# Fitting a nanobody to a winged helix-turn-helix domain

This site asks a binder to cover exposed nonpolar rings while also satisfying the acidic and basic side chains around them, which are costly to bury without a partner. The target is a winged helix-turn-helix domain-containing protein from Burkholderiales, and the binder is a 121-residue nanobody. All structures and binding outcomes described here were predicted, and none was measured.

Target sequence: MAKKKATTRAAALKQILVQIPGNDSASQRQRALTAMQTLGSVTTFELMRHLDVYDPRPRIFELRHHHGHSIKTVTRVEQTEAGVPHRVGVYLLEVAQ

Starting nanobody: EVQLVESGGGVVQPGGSLRLSCAASGFSISNADMYWYRQAAGIERELIARIEYDGDIQYVDSVKGRFTISRDNSENTMYLQMNSLRAEDTGLYYCAAEEFIEGSPNFEGYWGQGTLVTVSS

Numbering is sequential along each chain and follows no antibody scheme. Each round mutated the incumbent, meaning the best nanobody so far, and was judged against it.

## The helical face around target F61 and H65

Round 1 combined Y53W and E98W. In CDR2, Y53 had rested against target R87. In CDR3, E98 had lain against target F61 and H65, with a salt bridge to R64 and a hydrogen bond to H65. In predicted binding, the variant was severely impaired. It could not be placed reliably on the target. Tryptophan cannot replace a salt bridge, a plausible cause, though Y53W may have contributed.

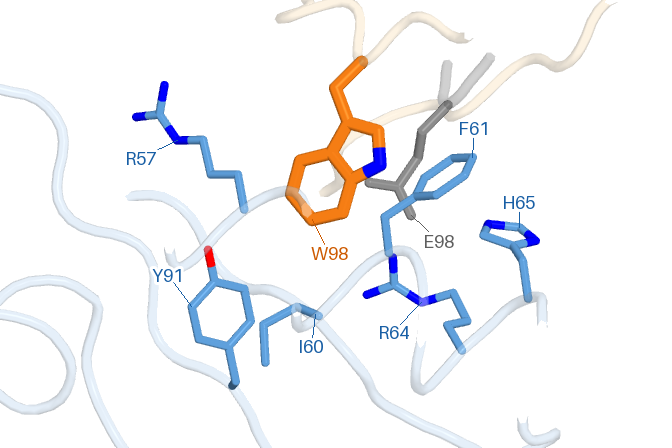
E98W, with the old side chain in gray, the new one in orange, and target residues including F61, R64 and H65 in blue. These views use one predicted model apiece and draw its polar contacts as dashes; the discussion ignores those that don't recur across predictions.

Round 2 made E108L and G109A, at CDR3 positions that had only grazed target H65. Predicted affinity declined from the incumbent's, and the binding arrangement became uncertain. Such faint contacts do not explain the result, although glycine may have allowed a backbone shape that alanine resists.

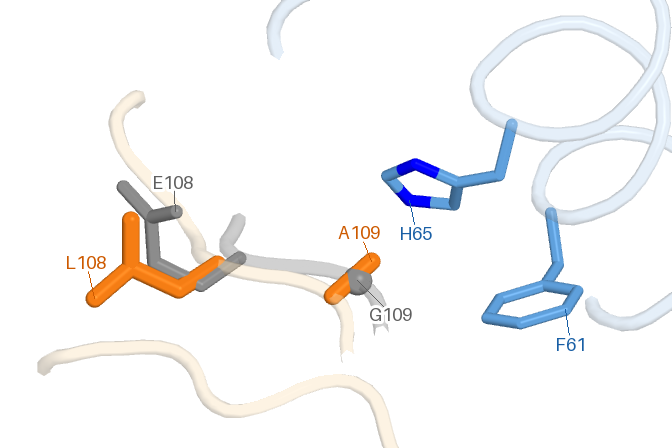
G109A and E108L beside target F61 and H65.

Round 3 paired Y35S with G109Y. Y35, in CDR1, had covered target P58 and F61, while G109 had skimmed target H65. The modelled outcome against the incumbent was a large loss. No dependable complex emerged. Serine probably left the target's rings uncovered, and tyrosine may have crowded the space around the former glycine.

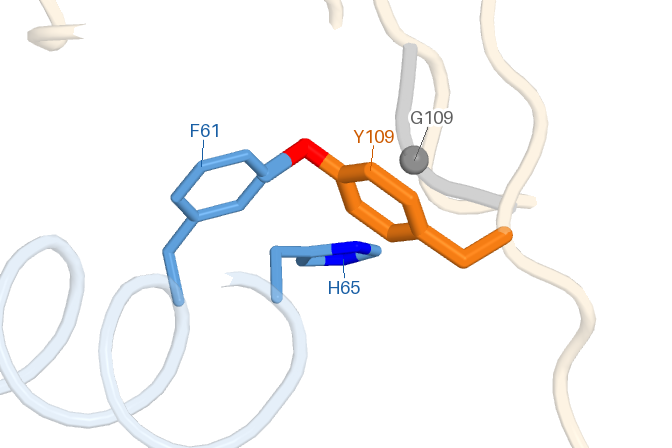
G109Y near target F61 and H65.

Round 4 replaced the same ring-covering tyrosine through Y35M and added S104M, where CDR3 had brushed target T73. Computed binding was much weaker, with no settled orientation. Methionine is hydrophobic but lacks a flat ring, so shape may have mattered, though its effect was not separated from that of S104M.

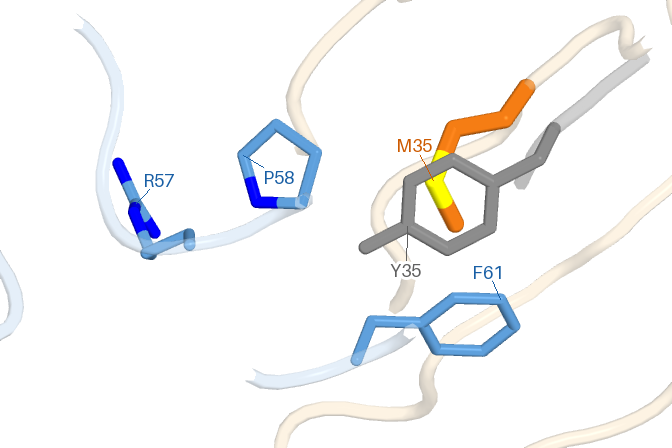
Y35M facing target R57, P58 and F61.

## CDR3 along the target strand, CDR2 beside target R57

Round 5 introduced F107P alone, at a CDR3 phenylalanine that had leaned on target T73. Following this mutation, the complex was predicted to be more stable, and the variant became the incumbent. P107 lay against target R64 instead. Proline restricts the backbone, so it may have held the loop in a useful shape while meeting the nonpolar part of the arginine.

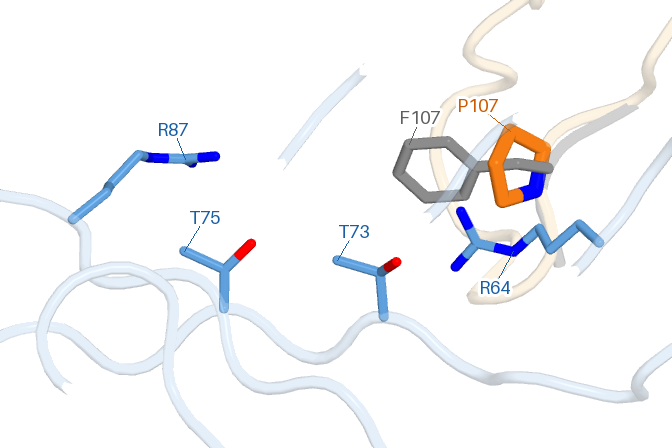
F107P among target R64, T73, T75 and R87.

Round 6 tried A96L and P107D in CDR3, where A96 had touched target F61 and P107 target R64. The variant's expected binding was badly impaired, and its placement was unresolved. Leucine may have overfilled an alanine-sized space, while aspartate gave up proline's rigidity, whatever attraction it offered the arginine.

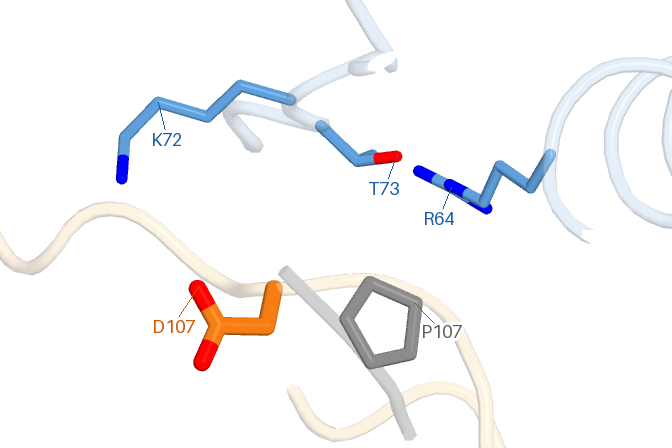
P107D near target R64, K72 and T73.

Round 7 joined E52Y to G109E. E52, in CDR2, had formed a salt bridge with target R57, and G109 had sat at the fringe of target H65. Predicted affinity fell far below the incumbent's, leaving no trustworthy structure to inspect. Tyrosine's bulk or the loss of glycine could have been responsible, as could the missing charge pair.

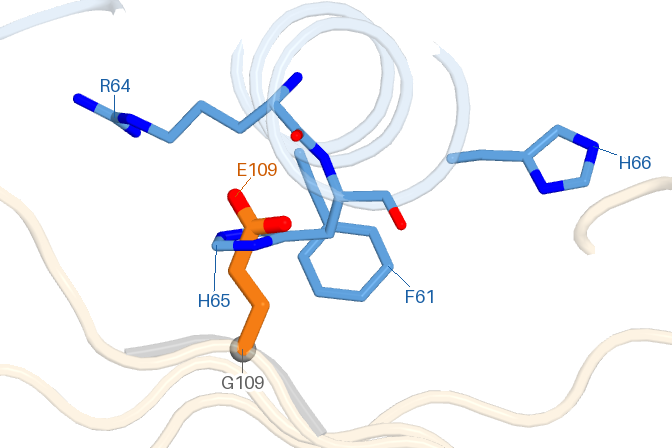
G109E, laid onto the earlier design's pose, with target F61, R64, H65 and H66.

Round 8 made E52R, reversing the charge that had paired with target R57, together with P105T. In CDR3, P105 had contacted target K72 and shared a backbone-to-backbone hydrogen bond with target T73. The predicted outcome was a gain over the incumbent, and both mutations were carried forward.

T105 kept those interactions and added packing against target T73. Binder P107 gained a backbone hydrogen bond to target H65, while binder R50 lost its packing against target P58. R52 sat near the like charge of target R57, which offers no explanation for a gain. A closer fit along the strand may have outweighed that repulsion.

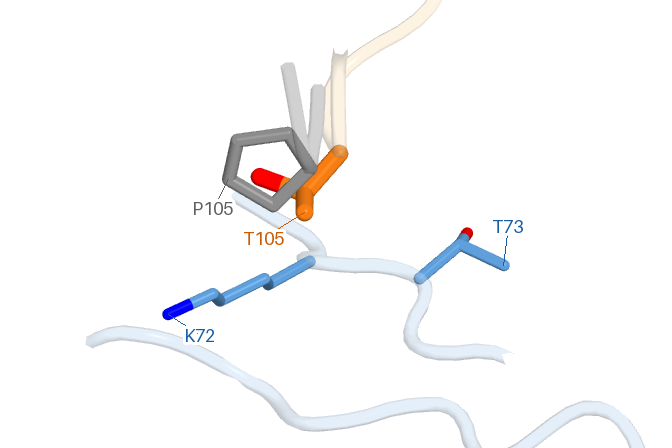
P105T alongside target K72 and T73.

Round 9 combined D33N and A96I. D33, in CDR1, had made a salt bridge with target R57, and A96 had abutted target F61. Binding was computed to be far weaker, and no reliable arrangement was found. Asparagine keeps aspartate's shape without its charge, and isoleucine adds branched bulk, so either could have disrupted the fit.

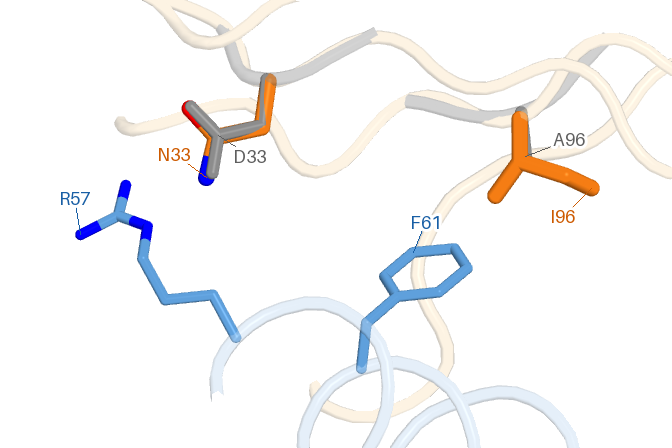
D33N and A96I, superimposed on the earlier design's pose, with target R57 and F61.

Round 10 made F100A and P107A in CDR3. F100 had no persistent target contact in the incumbent, whereas P107 had engaged target R64 and H65. Afterward, the modelled complex was less stable. A100 still had no steady partner, A107 only brushed R64 and H65, and binder T105 lost its packing and backbone bond with target T73. This fits the idea that proline organized the neighboring loop, although F100A may have shared the blame.

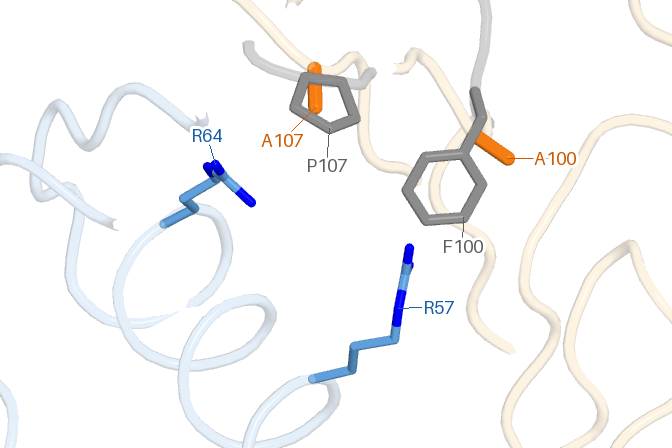
P107A and F100A with target R57 and R64.

Round 11 tested T105P alone, restoring proline where threonine had lain along target K72 and T73 and bonded to the latter's backbone. In predicted binding, this variant was impaired. P105 scarcely reached T73, and binder E98 lost its hydrogen bond to target H65. In this sequence background, threonine apparently seated the loop better.

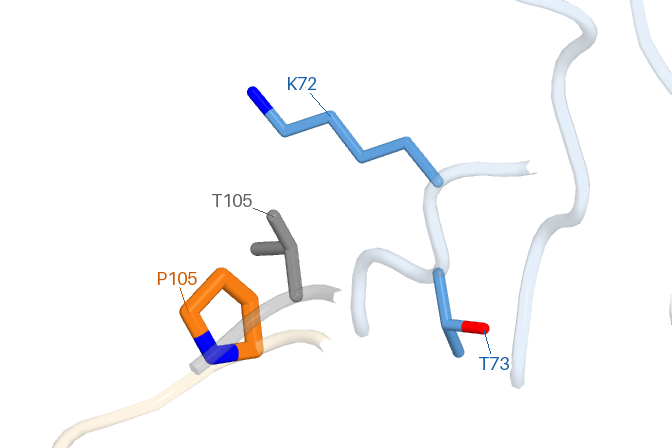
T105P next to target K72 and T73.

## The surface formed by target P58, F61 and R64

Round 12 made only E98D, shortening the glutamate that had lain over target F61 and bonded to target R64 and H65. Expected affinity dropped steeply from the incumbent's, and the nanobody had no well-defined position. Aspartate keeps the charge but is one methylene shorter, which suggests that the acid needed glutamate's reach.

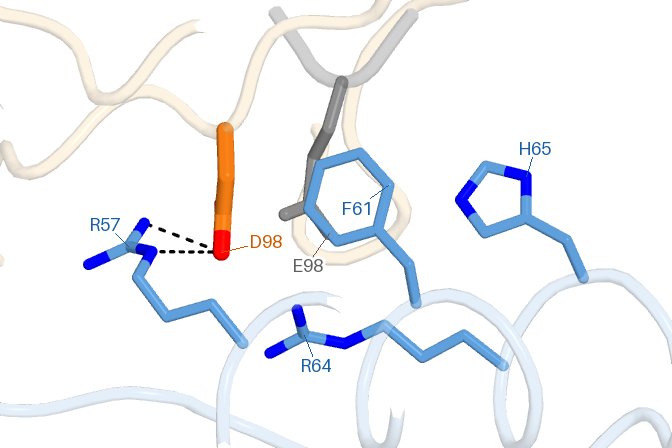
E98D amid target R57, F61, R64 and H65.

Round 13 paired Y35R with A96L. Both original residues had contacted target F61, and Y35 had also covered target P58. Relative to the incumbent, the predicted outcome was a heavy loss, with no credible bound structure. Burying a charge against nonpolar rings and crowding them with leucine were both plausible penalties.

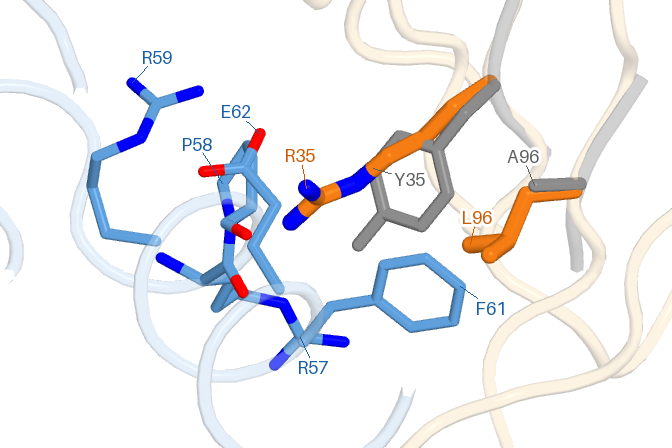
Y35R and A96L, laid onto the earlier design's pose, near target P58, F61 and E62.

Round 14 brought together Y35L, again over target P58 and F61, and Y110F, at a CDR3 residue that had lightly touched F61. Computed binding weakened greatly, and the new contacts could not be assigned. Leucine may have been a poor substitute for a broad aromatic face, though the hydroxyl removed from Y110 could also have mattered.

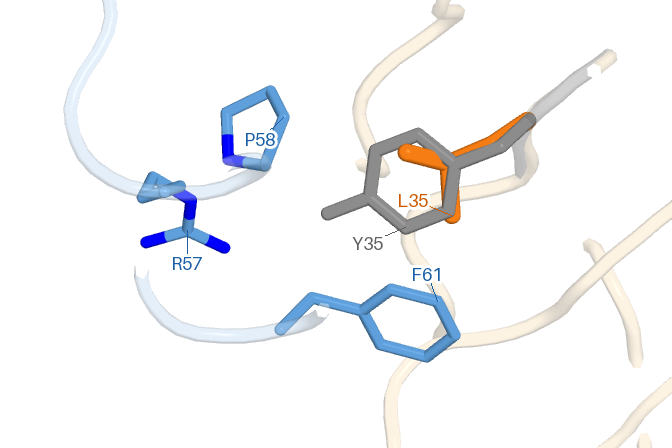
Y35L, overlaid on the earlier design's pose, with target R57, P58 and F61.

Round 15 made Y35N and T105I, changing the residue over target P58 and F61 and the one along target K72 and T73. With these mutations, the complex was predicted to be far less stable, and its geometry was uncertain. Small, polar asparagine probably covered the rings poorly. Isoleucine's own effect remained unknown.

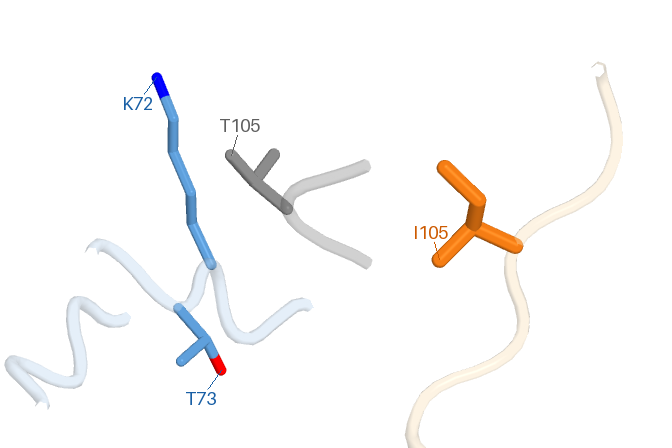
T105I, placed on the earlier design's pose, beside target K72 and T73.

## Across the site, from target R57 to the strand

Round 16 combined Y53D and T105P. Y53 had only skimmed target R57 in the incumbent, while T105 had held target K72 and T73. The variant's predicted binding was improved, and it became the incumbent.

D53 formed a salt bridge with target R57, and P105 kept the packing against target K72 and the backbone bond to T73. Binder E98 gained packing against target H65, while binder P107 lost its hydrogen bond to that histidine and binder R45 lost its packing against target H66. Since T105P alone had hurt the same incumbent in round 11, Y53D likely supplied the gain. Its negative charge may also have eased the repulsion between binder R52 and target R57.

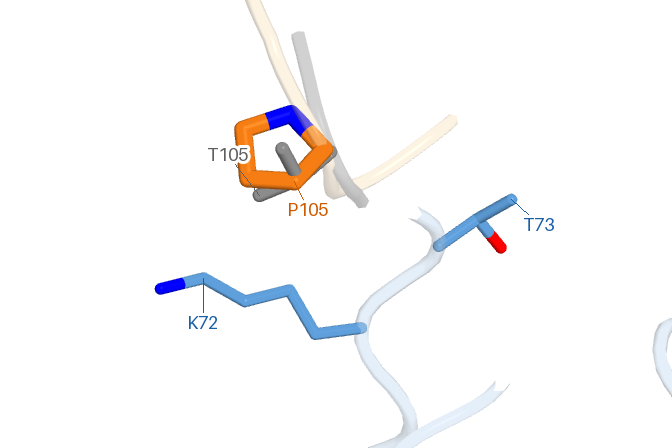
T105P with target K72 and T73.

Round 17 made E98W and F100W. E98 had engaged target F61, R64 and H65, whereas F100 had just grazed target R57. Modelled affinity declined sharply from the incumbent's, and no convincing complex formed. As in round 1, trading a well-connected acid for a bulky ring was the likelier cause, though it was not isolated.

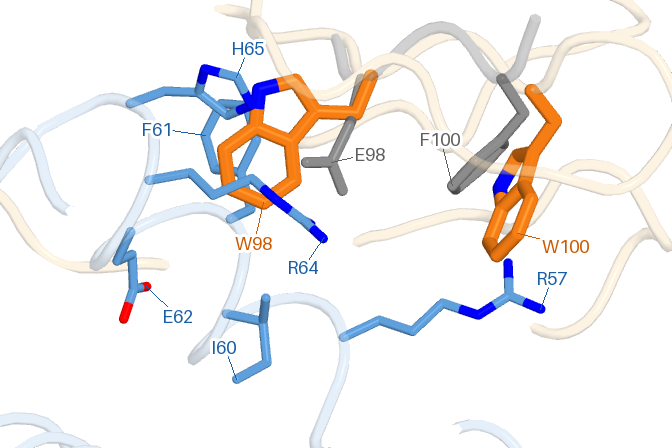
E98W and F100W, laid onto the earlier design's pose, near target R57, F61, R64 and H65.

Round 18 paired Y35L, at the tyrosine covering target P58 and F61, with Q58K, at a CDR2 glutamine that had brushed target D55. The computed outcome against the incumbent was a large loss. The nanobody shifted, L35 found no lasting contact, and binder E98 lost its packing and hydrogen bond with target H65. Binder K58 only grazed target Y54 and D55. The shift suggests that the tyrosine had helped to position the whole binder, although the lysine may have contributed.

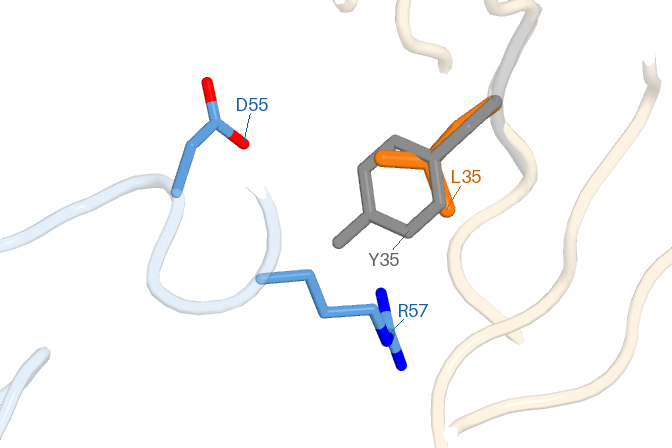
Y35L, with the old binder laid onto the new pose, near target D55 and R57.

Round 19 introduced N106K and E108K in CDR3. N106 had made glancing contact with target I71 and K72, as had E108 with target H65. Computed binding was tighter, and both mutations were kept. K106 lay along target I71 and K72, hydrogen-bonded to target S70 and formed a salt bridge with target E94. K108 remained at the fringe of H65. Lysine's long nonpolar stem and charged tip appear to have suited position 106, but neither mutation was tested alone.

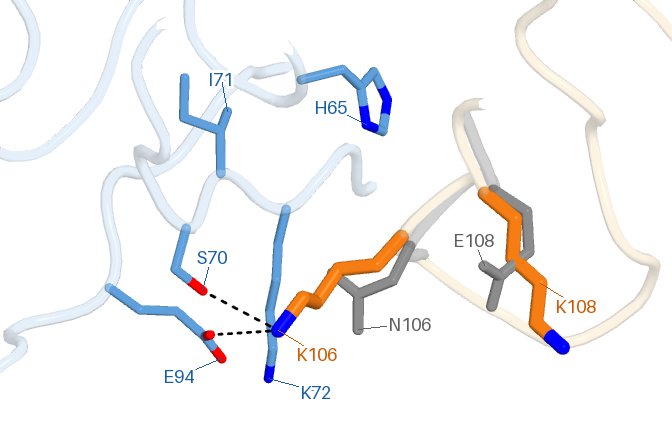
N106K and E108K with target H65, S70, I71, K72 and E94.

## The whole interface

The round 19 variant was the best overall, with a confidently modelled interface and far better predicted binding than the starting nanobody. It carried E52R, Y53D, N106K, F107P and E108K, and position 105 had returned to proline.

Final nanobody: EVQLVESGGGVVQPGGSLRLSCAASGFSISNADMYWYRQAAGIERELIARIRDDGDIQYVDSVKGRFTISRDNSENTMYLQMNSLRAEDTGLYYCAAEEFIEGSPKPKGYWGQGTLVTVSS

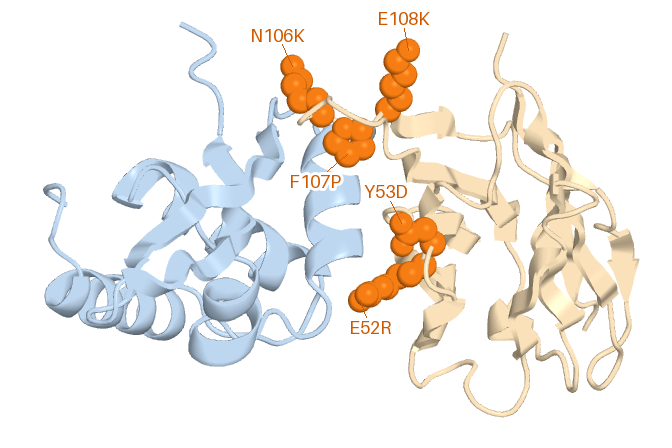
The final complex, with the target in pale blue, the binder in pale orange, and side chains that differ from the start as orange spheres.

At the center, the predictions favored close cover of target P58 and F61, with aromatic Y35 and small A96 on the binder, and a full-length glutamate at 98 reaching target R64 and H65. The evidence was cleanest for E98, since positions 35 and 96 changed only alongside other mutations. Framework residues Y37, L47 and W111 completed this cover, and binder E44 and R50 paired with target R29 and D55 respectively, but none of these was varied.

At the edges, the predictions favored acids at binder positions 33 and 53 facing target R57, proline at 107 against target R64, and lysine at 106 reaching target E94. Position 105 could bond to the backbone of target T73 as either proline or threonine, depending on the surrounding sequence. The predictions argued against shortening E98 or replacing it with a bulky ring and, less directly, against removing the ring of Y35, neutralizing D33, or enlarging A96 or G109.